Edits to a nanobody directed at the FtsQ POTRA domain

The site examined here poses a mixed chemical problem. The edge of a β-strand offers backbone groups that need hydrogen-bond partners, while nonpolar side chains on that strand and a nearby helix lie among charged ones. A binder must cover the nonpolar surface without stranding the polar groups. The target is the POTRA domain of the cell division protein FtsQ from Nitrosospira multiformis. All structures and outcomes below are computed by a structural model and, though plausible, have not been verified by measurement.

Target sequence: LPLKEVHIRSNSGSGELRHVTREQVSDVVHREVGGNFLTIDLEAARHTFEKLAWVRVASVRRIWPNGLDVVVEEH

Starting nanobody sequence: QVQLQESGGGLVQPGGSLRLSCSASGSDFSLYSMGWYRQALGKQRELVANIDTYGRTYYIDSVKGRFTISRDNAKNMVYLQMNSLKPEDTAVYFCNAVLRVPGNPPVSFHYWGQGTQVTVSS

A model of the two together, with the target as the first chain:
């Protein structure tokens, strides 16, 4: 079951990411986060987002039927 | 990135009307799908209405026929006309913008305003 969409939100309230760029996030998604919706390792995905320099915390959860919700907090 | 500011909330009697406005600043407003969500005390934020980049609209059943979403890309504005208001419409209303970046998978970025309170009470 392929992953069909990834939703990115900031926990800043407004959703604005002041330092993390849309390109950086999209690159992580396309290079590091993929595969089957049912079998994807959410913890590994979370850690991958947290490798971005300005990301302090990330959370990743499934959105049925085939998406991910990613919340990012910047330093 | 887009920044959103809501206005137009307030206190109104049942059966009354309000018009919410959302001003967007930043680039490329016409590329964003826009929407209104609401969050009543003690409840989760829920979608109310959405208008996509082509102007196609969606409404949840409880507001169909009473609420109208519209957008003005020249002014970077989104509106929610709320008629025949009921006490159950009482909530904080949030403007929402979504930019969808194509790819495999596509990535959607979500932005929110600070909210405006709508209270429907006699």
């Amino acid at each position: 079951l392929p992953l069909k969409e990834v939703h990115i939100r900031s926990n800043s309230g407004s959703g604005e990411l002041r330092h993390v760029t849309r390109e950086q996030v999209s690159d992580v998604v396309h290079r590091e986060v993929g595969g089957n919706f049912l079998t994807i390792d959410l913890e590994a995905a979370r850690h991958t987002f947290e490798k971005l320099a300005w990301v302090r915390v990330a959370s990743v959860r499934r959105i049925w039927p085939n998406g991910l919700d990613v919340v990012v907090e910047e330093h | 990135q887009v920044q959103l500011q809501e206005s137009g909330g307030g206190l109104v009697q049942p059966g009354g009307s309000l018009r919410l406005s959302c001003s967007a600043s930043g680039s490329d407003f016409s590329l964003y799908s826009m929407g209104w969500y609401r969050q009543a005390l003690g409840k989760q934020r829920e979608l109310v209405a959405n208008i996509d980049t082509y102007g196609r609209t969606y409404y949840i059943d409880s507001v169909k026929g009473r609420f109208t979403i519209s957008r003005d890309n020249a002014k970077n504005m989104v509106y929610l006309q709320m008629n025949s208001l009921k006490p159950e419409d009482t909530a904080v209303y949030f403007c929402n913008a979504v930019l969808r970046v194509p790819g495999n998978p596509p990535v959607s970025f979500h932005y929110w305003g600070q909210g405006t309170q709508v209270t429907v009470s006699s």

Residues are numbered sequentially along each chain, without an antibody numbering scheme. In the starting model, the binder's CDR3 runs along the target strand spanning E5 to R9, pairing with the backbone of V6 and I8 and turning side chains toward the helix that carries R22, V25 and V29. Each mutant is compared with the baseline, the best design up to that point. Edits always refer to the binder.

Mutant 1. F109I replaces a CDR3 ring that rests against target I8, R22 and V25. The edit is predicted to leave affinity about the same. Isoleucine reaches the same residues, suggesting that an aliphatic side chain can stand in for the ring. The baseline is unchanged.

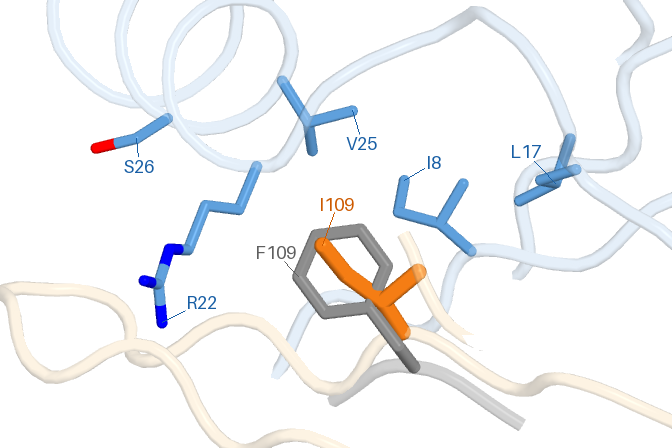
F109I near target I8, L17, R22, V25 and S26, with the old side chain gray, the new one orange and target residues blue. Each close-up shows one of several predicted models, with close polar atoms joined by dashes; the description keeps to bonds found in a majority of the models.

Mutant 2. F109L puts leucine in place of the same ring, again by target I8, R22 and V25. Given this edit, the nanobody is predicted to bind worse. Leucine keeps I8 and R22 but misses V25, and binder Y111 leaves target G15 and E16. Leucine and isoleucine are isomers, so shape may matter, although the contacts do not establish a cause. F109 stays.

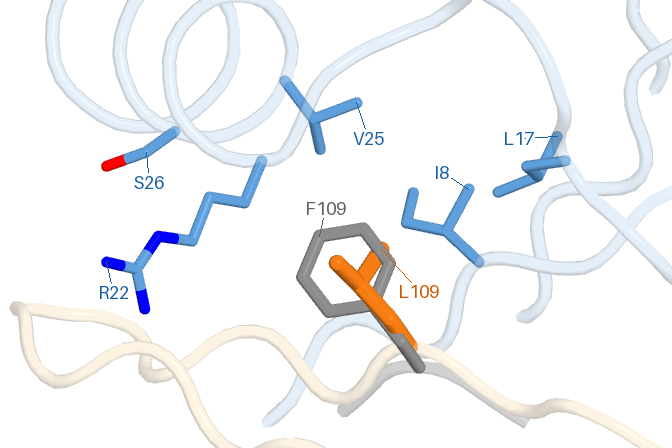
F109L beside target I8, L17, R22, V25 and S26.

Mutant 3. P106T edits a CDR3 proline that lies against target K4 and forms a backbone hydrogen bond with V6. If this edit were made, binding would be expected to improve. Threonine keeps the V6 bond and adds a backbone bond with K4, while binder P105 gains contact with target E5 and V6. Proline has no amide hydrogen, so replacing it plausibly lets the strand pairing extend. P106T enters the baseline.

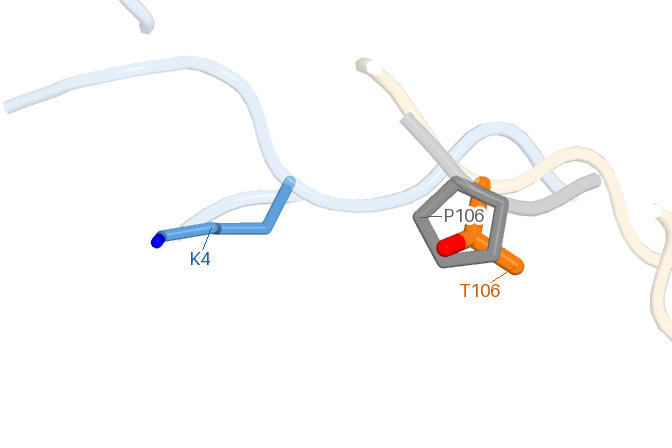
P106T beside target K4.

Mutant 4. V107R replaces a CDR3 valine that contacts target I8, V29 and H30. The edit sharply lowers predicted affinity. The model finds no reliable placement for this binder, so new contacts cannot be assigned. A long, charged side chain is probably ill suited to the largely nonpolar surface between strand and helix. V107 is retained.

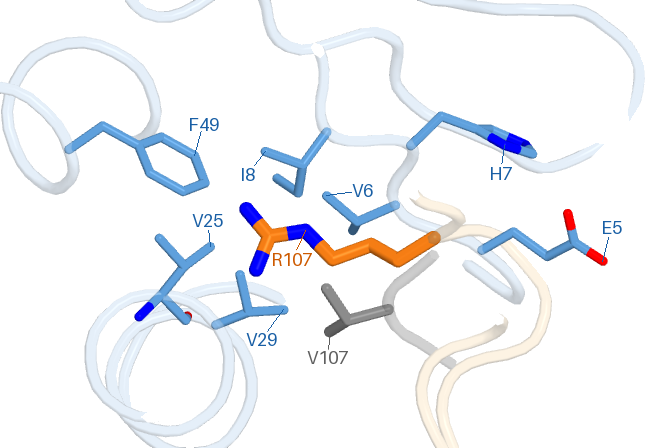
V107R laid onto the baseline pose, among target E5, V6, H7, I8, V25, V29 and F49.

Mutant 5. P105I changes a CDR3 proline that touches target L3, K4, E5, V6 and V29 and hydrogen-bonds to H30 through its backbone. With this edit, the nanobody is expected to bind much as before. Isoleucine preserves all of these interactions, which suggests that nonpolar coverage matters more here than the proline ring itself. The baseline keeps P105.

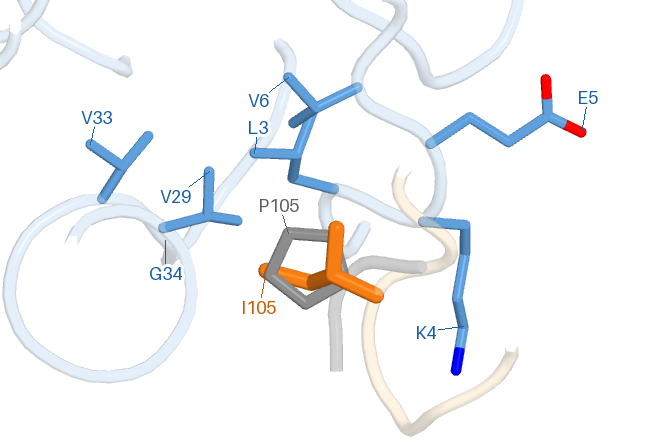
P105I among target L3, K4, E5, V6, V29, V33 and G34.

Mutant 6. Y111L replaces a CDR3 tyrosine lying against G15 in a target loop. If it were made, modelled binding would be essentially unaffected. Leucine touches target E16 instead, and binder F109 gains L17. One loop contact appears to substitute for another, and the edit is not kept.

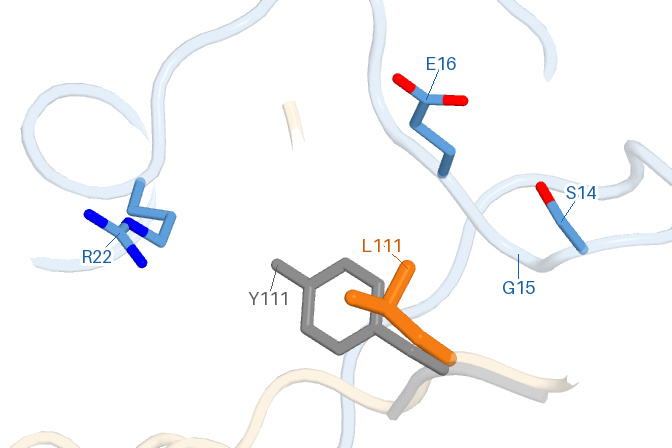
Y111L near target S14, G15, E16 and R22.

Mutant 7. T106N revisits the threonine whose backbone pairs with target K4 and V6. Predicted affinity stays about level. Asparagine retains that pairing and also touches and hydrogen-bonds to target E5. The added bond brings no evident benefit, consistent with the earlier gain at this position coming from the backbone. T106 remains.

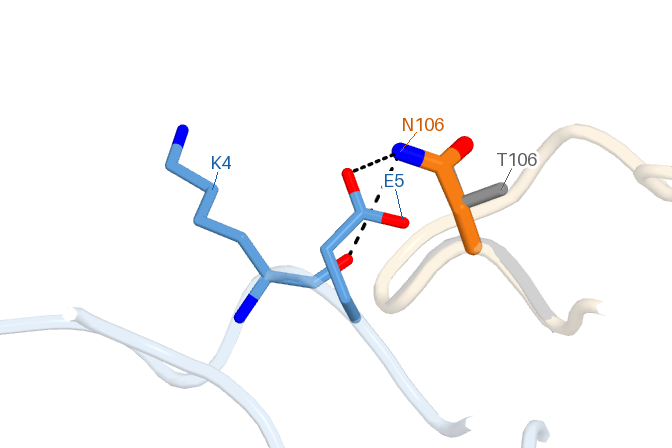
T106N beside target K4 and E5.

Mutant 8. Y111V puts a small branched residue in place of the tyrosine that contacts target G15. The nanobody is predicted to bind about as well as the baseline. Valine only grazes G15, and binder W112 loses its backbone bond with target S14. Together with Y111L, this suggests that this baseline depends little on the tyrosine ring. The edit is set aside.

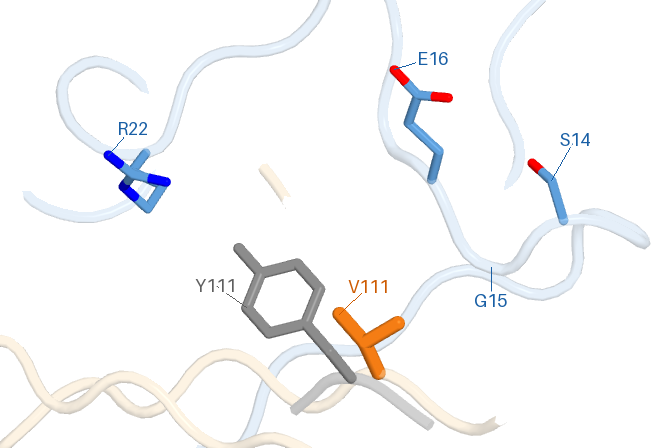
Y111V near target S14, G15, E16 and R22.

Mutant 9. D28Q removes a negative charge from CDR1, at a residue in only marginal contact with target R22. If it were made, binding would be expected to change little. Glutamine is just as peripheral, so the aspartate's attraction to the arginine presumably contributes little. D28 stays.

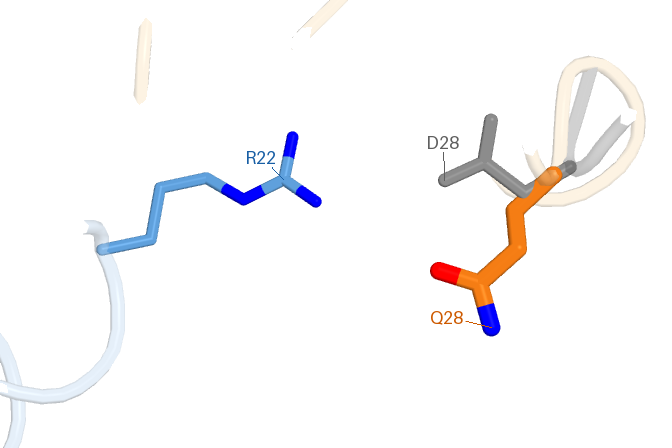
D28Q near target R22.

Mutant 10. V101A shortens a CDR3 valine that lightly brushes target S26 and H30. The edit lowers predicted affinity. Alanine retains only a faint contact with S26. Such small contact changes do not explain the loss; valine may help to hold the shape of CDR3. V101 is retained.

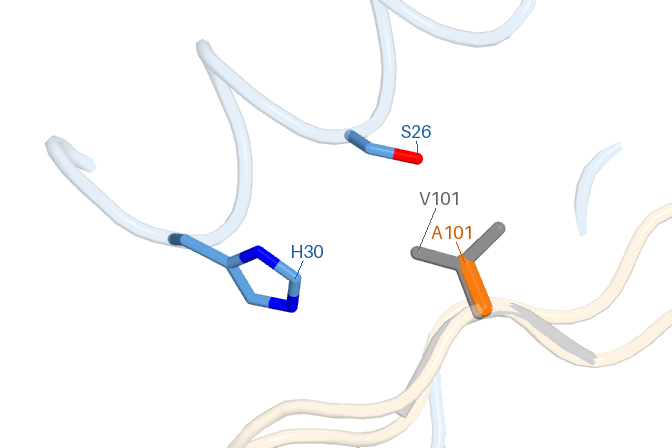
V101A near target S26 and H30.

Mutant 11. F109M substitutes a flexible thioether for the ring that contacts target I8, R22 and V25. Given this edit, the nanobody is expected to bind about the same. Methionine keeps these partners and reaches T21, while binder Y32 loses its hydrogen bond to target R22 and binder V107 leaves I8. Gains and losses may offset each other, and the baseline stands.

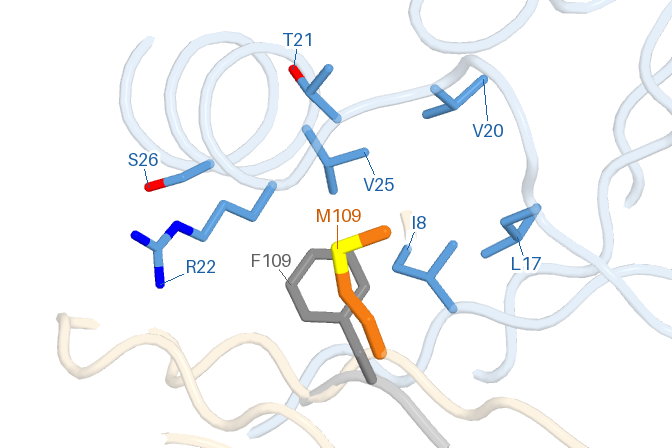
F109M among target I8, L17, V20, T21, R22, V25 and S26.

Mutant 12. V107F enlarges the valine that sits against target I8, V29 and H30. With this edit, computed binding would be largely unchanged. The ring keeps V29 and trades I8 and H30 for V6, V25 and S26. The site evidently has room for nonpolar bulk, so size alone is unlikely to account for the arginine result. The edit is not adopted.

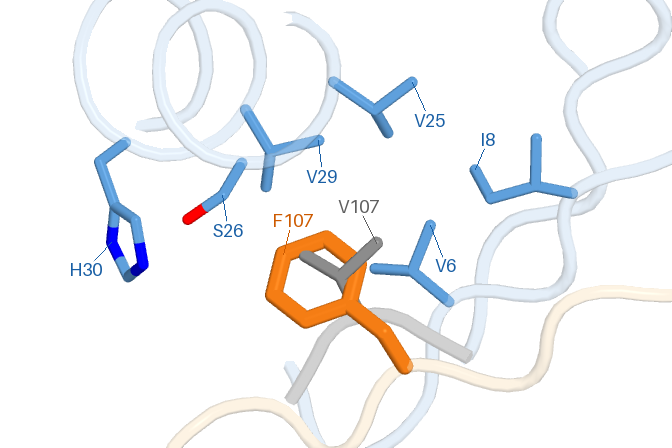
V107F among target V6, I8, V25, S26, V29 and H30.

Mutant 13. V107H places an imidazole at the same valine, next to target I8, V29 and H30. Predicted affinity falls steeply, and the model cannot settle on a trustworthy complex. Because the larger phenylalanine is tolerated, the likely difficulty is burying polar nitrogens among nonpolar side chains, as with arginine. V107 again stays.

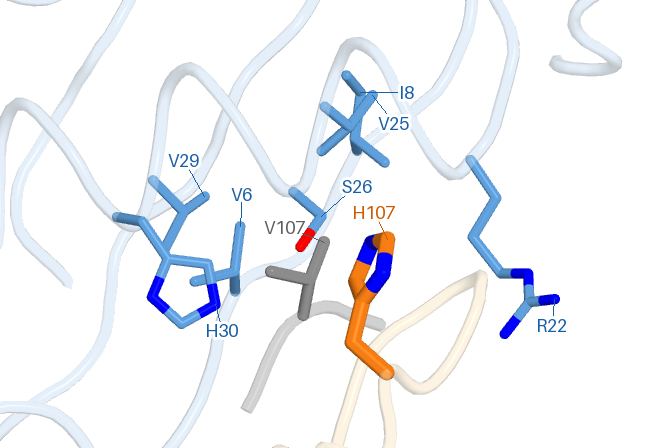
V107H among target V6, I8, R22, V25, S26, V29 and H30.

Mutant 14. F109I is now made on the baseline carrying P106T, where the ring still contacts target I8, R22 and V25. The nanobody is predicted to bind no differently. This time isoleucine touches only R22, so the loss of V25 is unlikely to explain the F109L result by itself. The contacts do not show why leucine fares worse. F109 is kept.

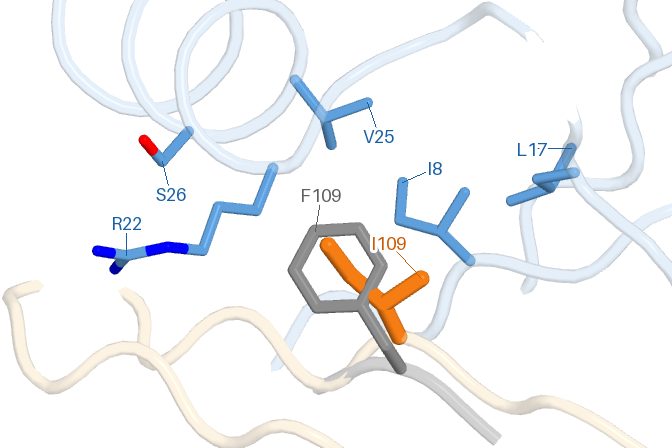
F109I beside target I8, L17, R22, V25 and S26.

Mutant 15. S108L edits a CDR3 serine that hydrogen-bonds to target H7 and pairs through its backbone with V6 and I8. If this edit were made, binding would be expected to strengthen. Leucine gives up the H7 hydrogen bond but keeps the pairing and lies across E5 and H7. Binder H110 also regains contact with target R9, and binder Y111 forms a hydrogen bond to target R22. Covering the carbon atoms of these polar strand residues may be worth more than an exposed hydrogen bond, for which water competes. S108L joins the baseline.

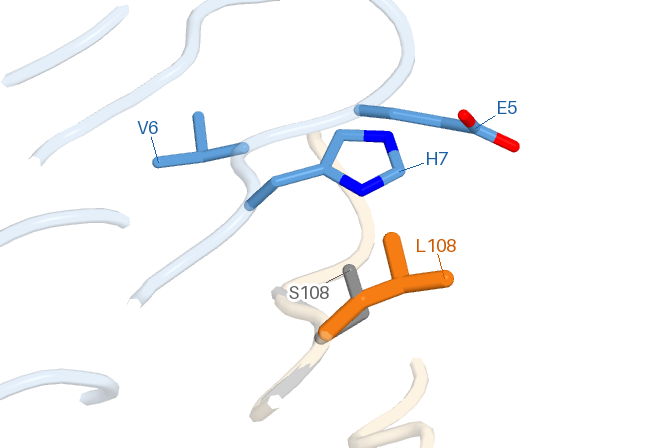
S108L beside target E5, V6 and H7.

Mutant 16. L99W replaces a CDR3 leucine that leans on target R22. The edit raises predicted affinity. Tryptophan also lies against R22, while binder V101 and V107 gain target S26 and binder F109 gains L17. The salt bridge from binder R100 to target E5 is lost, as is the contact of binder H110 with target R9. An indole offers arginine a broad surface and possibly a cation–π interaction, and it may also seat CDR3 closer to the helix. L99W is carried forward.

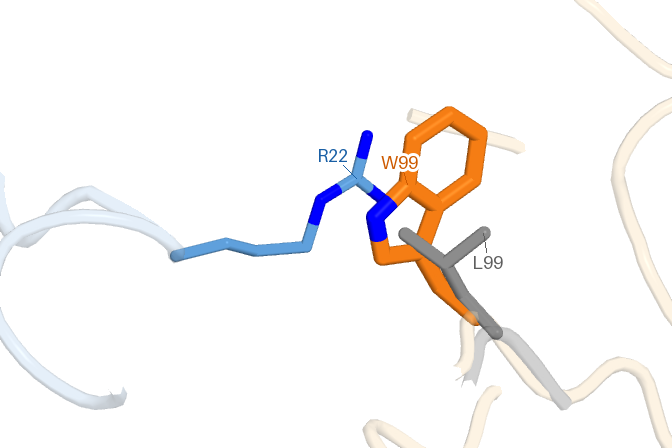
L99W beside target R22.

The best design overall is L99W+P106T+S108L. It is predicted to bind far better than the starting nanobody, and its interface is modelled with confidence.

Final sequence: QVQLQESGGGLVQPGGSLRLSCSASGSDFSLYSMGWYRQALGKQRELVANIDTYGRTYYIDSVKGRFTISRDNAKNMVYLQMNSLKPEDTAVYFCNAVWRVPGNPTVLFHYWGQGTQVTVSS

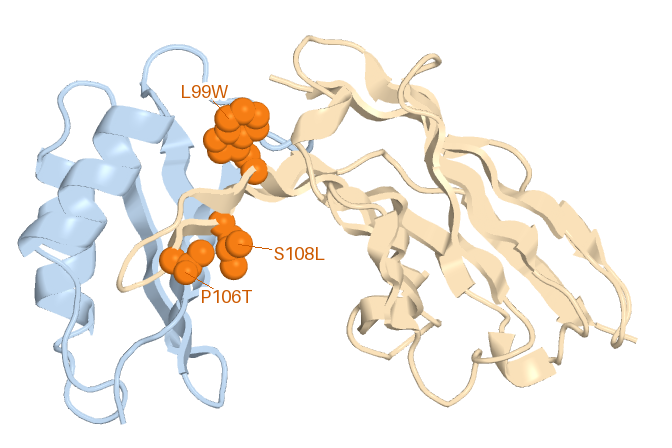
The whole final complex, with the target pale blue, the binder pale orange and the side chains that differ from the start shown as orange spheres.

The predictions favor a binder whose CDR3 extends the target's sheet, with positions 106, 108 and 110 pairing along the backbone of target K4, V6 and I8. Position 106 does better with a free backbone NH than with proline, and threonine and asparagine serve about equally. At 108, leucine covering target E5 and H7 is preferred to hydrogen-bonding serine.

Toward the helix, the predictions favor nonpolar side chains: proline or isoleucine at 105, valine or phenylalanine at 107, and phenylalanine, isoleucine or methionine at 109. Target R22 is better served by tryptophan than by leucine at binder position 99. The edits tried at 28 and 111 make little predicted difference. The choices to avoid are leucine at 109, alanine at 101 and, above all, charged or polar residues such as arginine and histidine at 107.